# Designing a minibinder for the acetolactate synthase 2 small subunit

The target is the small, regulatory subunit of acetolactate synthase 2 from Gammaproteobacteria. Its site spans a loop (residues 11–13), a helix (14–25) and nearby strands.

Target sequence: MKHTLFIVAKQRPEVLERLLRVTRHRGFSIINMQVHLNDEGLIEVNMQVQSARAVTLLSNQLDKLIDVTCCEVLNNANSAHCANE

Starting binder, 93 residues: MFELVEFEKIEYDEYGRGYARARFRKDENIVYIYALRDRGKVIFVIYTEINGEPTYEVELFPKSEIGAWFKEFSENAPPEVVEAVREFIEKFQ

Co-folded model of the target and the binder:
């Protein structure tokens, strides 16, 4: 199954490395990834992943990482709540 | 020029994943690079901090295309950053 995650994180050199390592360690393949700096000085990550495992296993772990402020699984039609709030 | 001050590389795991990370420094400026190989694809994360201005670049492409990607990268990035990335690629492979 493919899922899209929206992640907001602090601007640190190692934060994306940490994100990627956890994602692969949990058995998720990364299909696509886009990163932008926002007006608040945070990084916004859109990451498409694929696995037979439940995506909440990944999103819960990513949400707990140091420097990660939000991690949300996007549905096809829904906008990210982190960016809207 | 930028000097390599930290480097780590991990060989292949059972999924063919390998990674490397490097930190380059020149005065207050930093180039930090992390690369992951995953199922024939490469993900590069390039963080720069030049005169206090940070940037992130994330590139995902097939492993066979790293040379073509670097050629295009070298045309669009500051020369000293290009040299750091080149040194990293030589060590990553």
């Amino acid at each position: 199954m493919k899922h899209t995650l929206f992640i907001v994180a602090k601007q640190r050199p190692e934060v994306l490395e940490r994100l990627l390592r956890v994602t692969r360690h949990r058995g998720f393949s990364i299909i696509n990834m886009q990163v932008h700096l926002n007006d608040e000085g945070l990084i916004e990550v859109n990451m498409q992943v694929q696995s037979a495992r439940a995506v909440t296993l990944l999103s819960n772990q990513l949400d707990k990482l140091i420097d990660v402020t939000c991690c949300e699984v996007l549905n096809n039609a829904n906008s990210a709540h982190c960016a809207n709030e | 020029m930028f000097e390599l001050v930290e480097f780590e590389k991990i060989e292949y795991d059972e999924y063919g994943r390998g990674y490397a990370r490097a930190r380059f420094r020149k005065d207050e400026n930093i180039v930090y690079i992390y690369a992951l190989r995953d199922r024939g694809k490469v993900i590069f994360v390039i963080y720069t901090e030049i005169n206090g201005e940070p940037t992130y670049e994330v590139e995902l492409f097939p492993k066979s295309e790293i040379g073509a990607w670097f050629k295009e990268f070298s045309e669009n990035a500051p020369p000293e950053v290009v040299e750091a990335v080149r040194e990293f690629i030589e060590k990553f492979q």

However plausible they look, all structures and binding effects here are computed, not measured. Each round is compared with the working design, the best so far. Residues are the binder's unless assigned to the target.

## Contacts along the target's loop and helix

Problem: What happens on changing arginine 17 to tryptophan in a loop and arginine 23 to lysine in strand 2?

Solution: Predicted binding is about the same, and neither edit is kept. Trp17 rests on target Arg24, as arginine did. Lys23 loses the salt bridge to target Glu14, perhaps offset by a new hydrogen bond from Tyr15 to target His25.

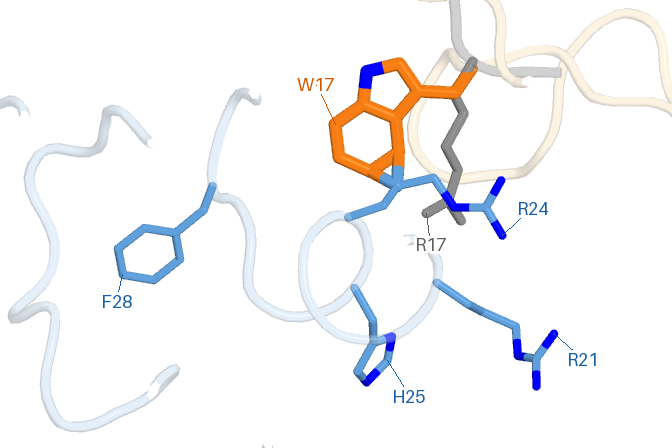
Arginine 17 to tryptophan near target Arg24 and His25, with the old side chain gray, the new one orange and target residues blue. Here and below, any dashes link polar atoms that lie close in one sampled model; the text follows the consensus of the predictions, so the two can differ.

Problem: How does the binder fare with leucine 36 to glutamate in strand 3 and tyrosine 56 to tryptophan in strand 5?

Solution: The pair is predicted to improve binding and is kept. Glu36 turns a packing contact with target Arg24 into a salt bridge. Trp56 trades a hydrogen bond to the target's Arg12 backbone for one to its Gln11. The larger ring still covers target Leu16 and Ile43, and adds Arg12, Pro13, Val15 and Val35. Either edit could be responsible.

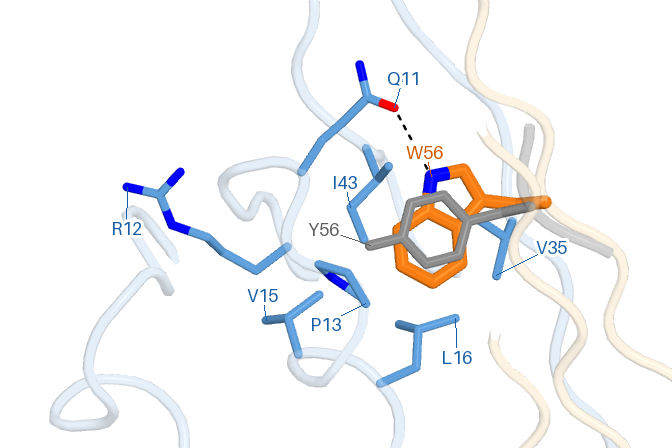
Tyrosine 56 to tryptophan among target Gln11, Pro13, Val15, Leu16, Val35 and Ile43.

Problem: What follows from tyrosine 12 to glutamate, tyrosine 32 to phenylalanine, tyrosine 47 to phenylalanine and glutamate 65 to lysine?

Solution: These are expected to help, and all four carry forward. Phe32 in strand 3 and Phe47 in strand 4 still lie against target Pro13, whose nonpolar ring may favor partners without hydroxyls. Position 32 gives up its hydrogen bond to target Glu17, against which Arg21 now packs. Loop positions 12 and 65 make no lasting contact.

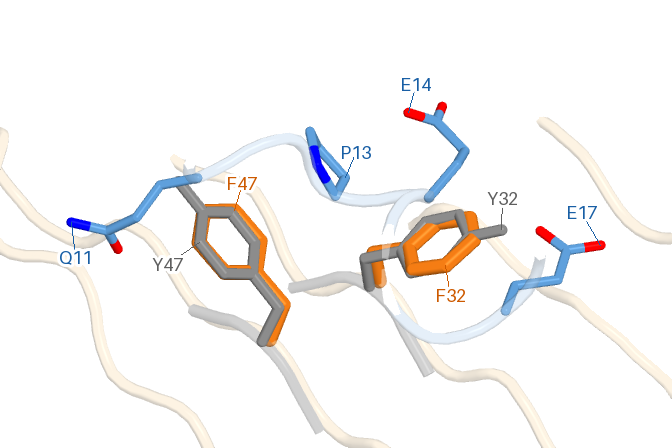
Tyrosines 32 and 47 to phenylalanine beside target Pro13, Glu14 and Glu17.

## The outer strands and loops

Problem: What is the effect of arginine 17 to tryptophan with valine 58 to lysine in strand 5?

Solution: They are predicted to impair binding severely and are dropped. No reliable complex emerges. Trp17 was tolerated earlier, so suspicion falls on Lys58, which brings a charge where valine met the target's nonpolar Met33 and Val35.

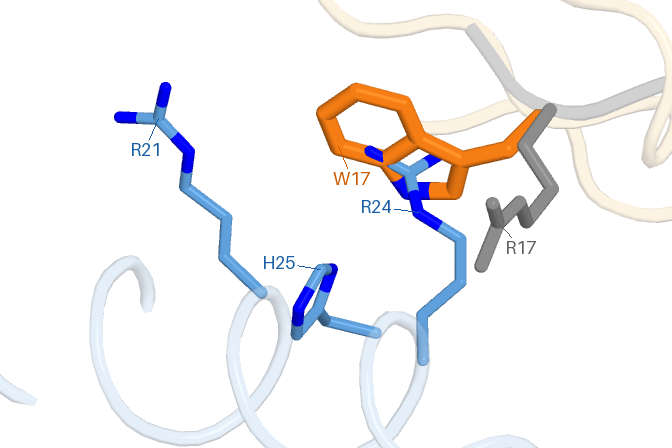
Arginine 17 to tryptophan, overlaid on the earlier pose near target Arg21, Arg24 and His25.

Problem: What about isoleucine 43 to methionine in strand 4, with tryptophan 56 to valine?

Solution: This is expected to hurt and is set aside. Met43 retains target Leu20 and Ile30 and adds Met33. Val56 reaches only target Val35 and Leu37, so losing tryptophan's broad coverage and hydrogen bond is the likelier cause.

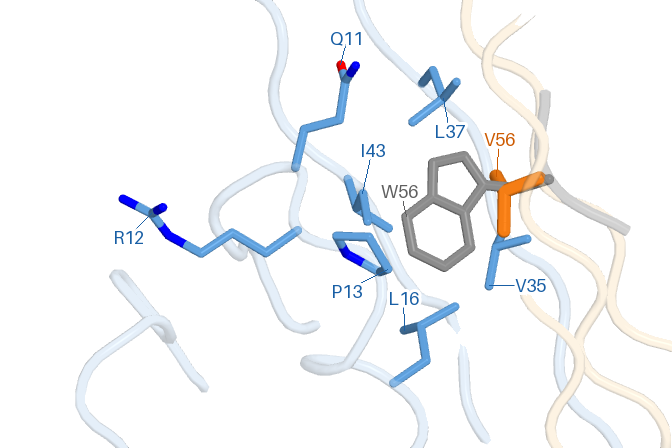
Tryptophan 56 to valine near target Gln11, Leu16, Val35 and Leu37.

Problem: How do arginine 39 to lysine in a loop and glutamate 57 to histidine in strand 5 affect binding?

Solution: Together they are predicted to improve binding, and both join the working design. Neither position touches the target consistently before or after, so contacts do not explain the gain.

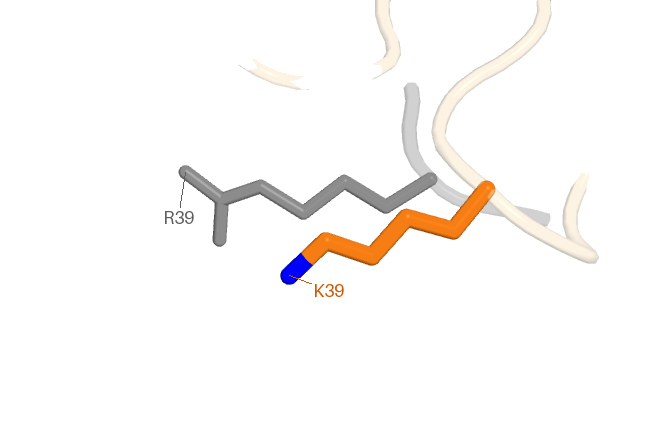
Arginine 39 to lysine, with no target residue near enough to draw.

## Strands 2 and 3

Problem: What comes of phenylalanine 32 to tryptophan with phenylalanine 47 to tyrosine?

Solution: The pair is expected to hurt greatly and is discarded. Both rings still touch target Pro13, but Trp32 exchanges target Glu14 for Glu17. Arg21 loses its salt bridge to target Glu14, and Trp56 loses target Val15, suggesting that the extra bulk disturbs neighboring contacts.

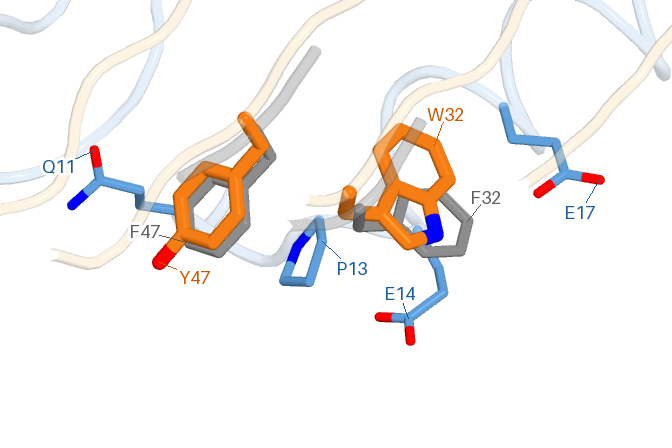
Phenylalanine 32 to tryptophan and phenylalanine 47 to tyrosine around target Pro13, Glu14 and Glu17.

Problem: What if phenylalanine 32 to tryptophan accompanies glutamate 36 to leucine?

Solution: This is predicted to impair binding sharply and is not kept. Leu36 touches target Leu20 and Arg24 but cannot form a salt bridge. Trp32 retains target Pro13 and Glu14, yet the same Arg21 and Trp56 contacts vanish as in the previous round, implicating the edit they share.

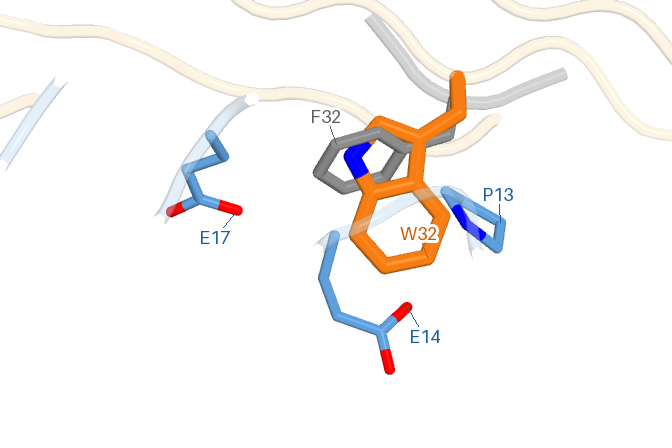
Phenylalanine 32 to tryptophan beside target Pro13, Glu14 and Glu17.

Problem: What results from arginine 21 to aspartate in strand 2, plus glutamate 36 to glutamine?

Solution: These are expected to hurt badly, and the working design stands. Asp21 pairs with the target's Arg21, replacing salt bridges to target Glu14 and Glu17. Neutral Gln36 leaves target Arg24 for Ser29 and Ile30. The binder shifts and Phe32 loses its contacts, suggesting that the original charge pairs help position it.

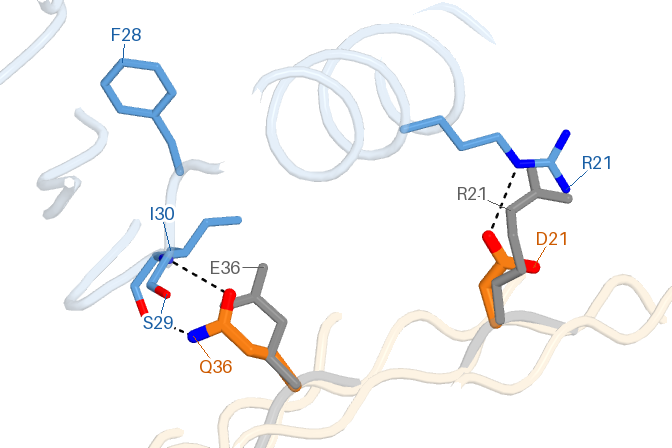
Glutamate 36 to glutamine and arginine 21 to aspartate near target Arg21, Ser29 and Ile30, with the old binder overlaid on the new pose.

Problem: How does the binder respond to tyrosine 19 to arginine, arginine 21 to tryptophan, arginine 23 to isoleucine and glutamate 36 to alanine?

Solution: The set is predicted to impair binding heavily and is rejected. Its placement is uncertain, but it removes the side chains pairing with target Glu14, Glu17 and Arg24. Arg19 may also repel target Arg21, to which tyrosine was hydrogen-bonded.

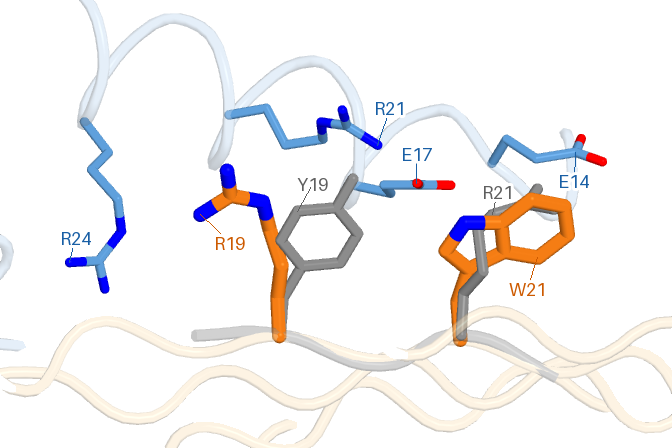
Arginine 21 to tryptophan and tyrosine 19 to arginine, overlaid on the earlier pose near target Glu14, Glu17 and Arg21.

Problem: What do phenylalanine 32 to lysine and glutamate 36 to histidine do?

Solution: They are expected to hurt severely and are dropped. The model finds no convincing arrangement. Losing both the ring against target Pro13 and the negative charge beside target Arg24 is a plausible cause.

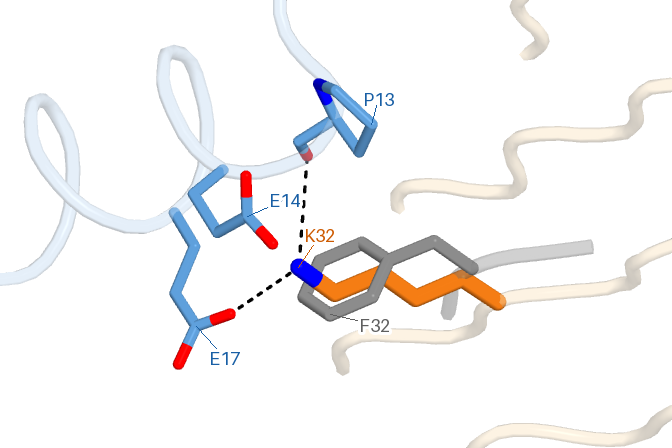
Phenylalanine 32 to lysine near target Pro13, Glu14 and Glu17.

## Across the binder's sheet

Problem: What happens with isoleucine 43 to valine, valine 45 to alanine and phenylalanine 47 to leucine in strand 4, plus leucine 60 to lysine?

Solution: They are predicted to impair binding greatly, and none is kept. No dependable pose results. Three smaller side chains probably thin the packing against target Ile30, Leu16 and Pro13, while Lys60 adds charge where leucine grazed target residues 30–32.

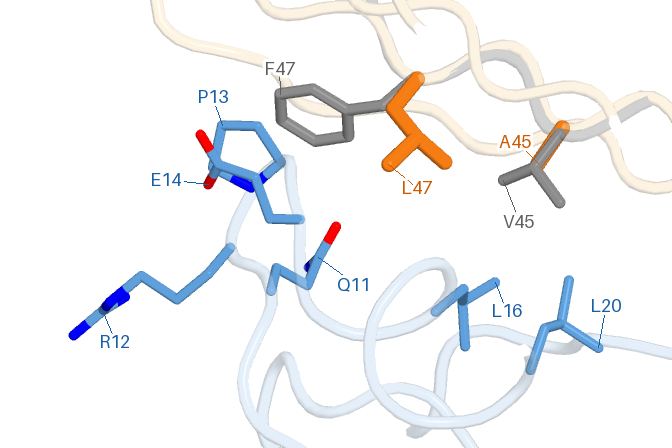
Phenylalanine 47 to leucine and valine 45 to alanine, overlaid on the earlier pose near target Pro13, Leu16 and Leu20.

Problem: What follows from arginine 17 to phenylalanine, arginine 23 to glycine, phenylalanine 32 to histidine and tryptophan 56 to tyrosine?

Solution: The combination is expected to hurt a great deal and is discarded. Phe17 still meets target Arg24, and His32 gains a hydrogen bond to target Glu17. However, positions 23 and 32 both lose target Glu14, and Tyr56 covers less than tryptophan did. These losses may add up.

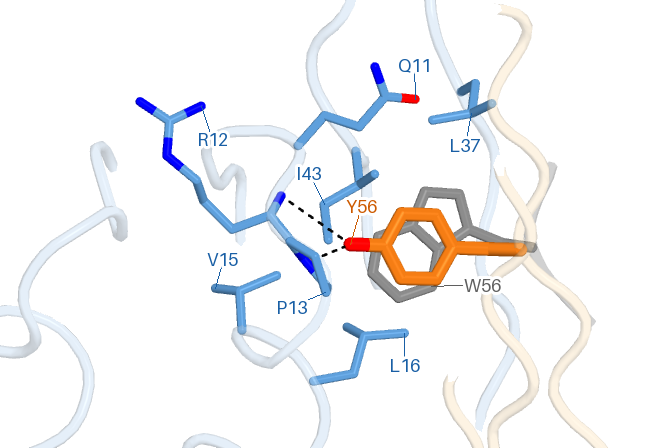
Tryptophan 56 to tyrosine near target Arg12, Leu16 and Ile43.

Problem: How do arginine 17 to alanine and arginine 23 to tryptophan fare?

Solution: They are predicted to improve binding and are adopted. Ala17 touches target Arg24 without a repelling charge, and Asp13 replaces Asp38 as a salt-bridge partner of that arginine. Trp23 exchanges a salt bridge to target Glu14 for packing on Pro13 and Glu14. Relieved repulsion, added surface or both could explain the gain.

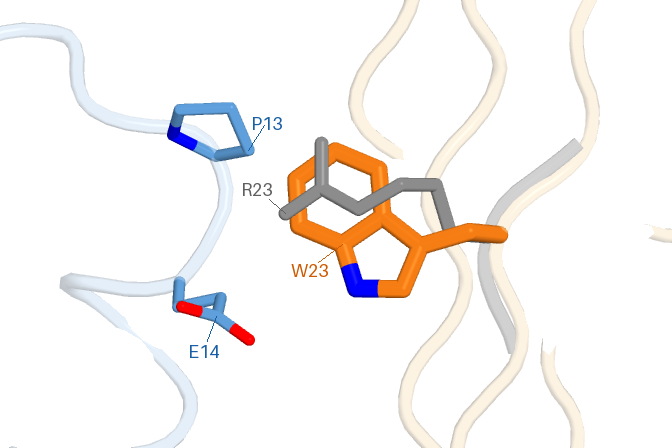
Arginine 23 to tryptophan against target Pro13 and Glu14.

## Strand 3 and its neighbors

Problem: What is the effect of tyrosine 34 to valine with glutamate 36 to lysine?

Solution: The pair is expected to hurt considerably and is left out. Tyrosine spanned target Glu17, Leu20 and Arg21, whereas valine reaches only Glu17. Lys36 replaces the salt bridge to target Arg24 with a probably unfavorable meeting of like charges.

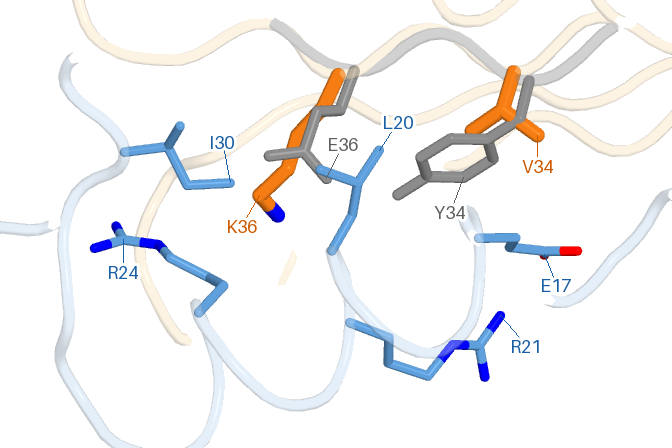
Tyrosine 34 to valine and glutamate 36 to lysine near target Glu17, Leu20, Arg21 and Arg24.

Problem: What about arginine 21 to isoleucine with tyrosine 34 to alanine?

Solution: These are predicted to impair binding strongly, so the working design stays. Both new side chains touch only target Glu17. The salt bridges to target Glu14 and Glu17 disappear, as does the ring over its Leu20 and Arg21, and both losses probably matter.

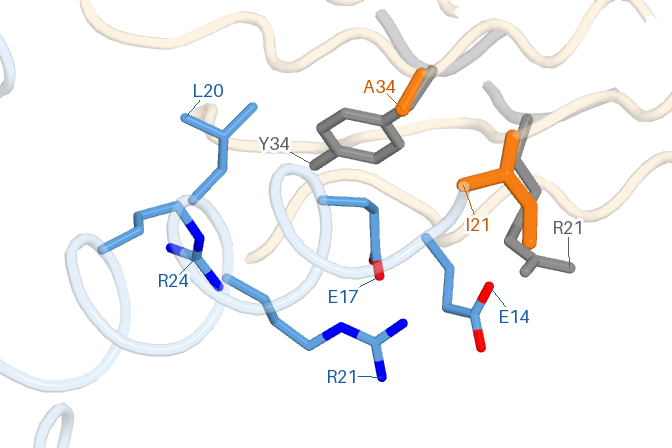
Tyrosine 34 to alanine and arginine 21 to isoleucine near target Glu14, Glu17, Leu20 and Arg21.

Problem: What comes of phenylalanine 32 to asparagine with valine 58 to threonine?

Solution: They are expected to hurt severely and are not kept. The binder cannot be placed with confidence. Both edits put polar groups where nonpolar side chains met target Pro13, Met33 and Val35, which may make burial costly.

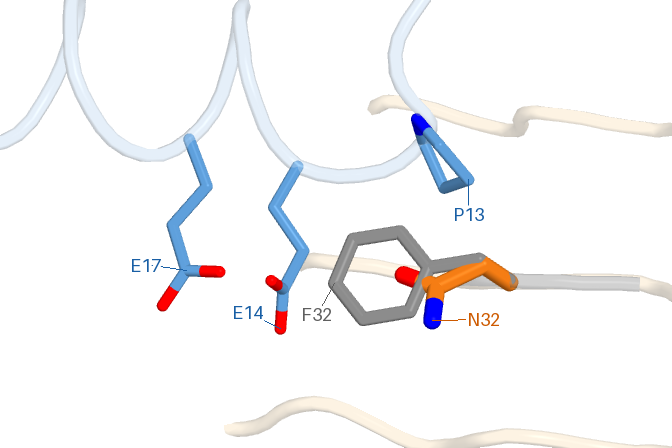
Phenylalanine 32 to asparagine, overlaid on the earlier pose near target Pro13, Glu14 and Glu17.

## What the target wants

The best design is the one that gained Ala17 and Trp23. It has a confidently modelled interface and is predicted to bind far better than the start.

Final sequence: MFELVEFEKIEEDEYGAGYARAWFRKDENIVFIYAERDKGKVIFVIFTEINGEPTWHVELFPKSKIGAWFKEFSENAPPEVVEAVREFIEKFQ

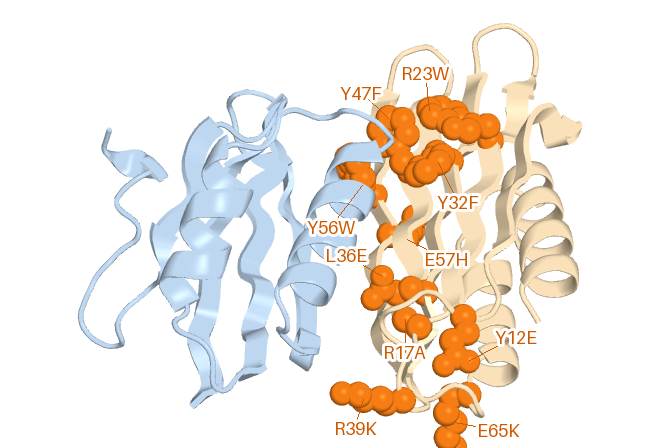
The final complex, with the target pale blue, the binder pale orange and side chains that differ from the start as orange spheres.

Because edits came in groups, each position's role is inferred. The predictions favor aromatic rings around target Pro13, supplied by Trp23, Phe32 and Phe47, with the broad Trp56 extending across target Val15, Leu16, Val35 and Ile43. Nonpolar side chains at 43, 45 and 58 cover the remaining hydrophobic surface, while Tyr34 spans the helix and Tyr19 hydrogen-bonds to target Arg21.

They also favor matched charges: the binder's Arg21 facing target Glu14 and Glu17, and Glu36 and Asp13 facing target Arg24, with a small neutral residue at 17.

The changes to avoid, on these predictions, are shrinking 34, 56 or the strand 4 contacts, placing tryptophan or a polar residue at 32, making 58 polar, and removing or reversing the charges at 21 and 36.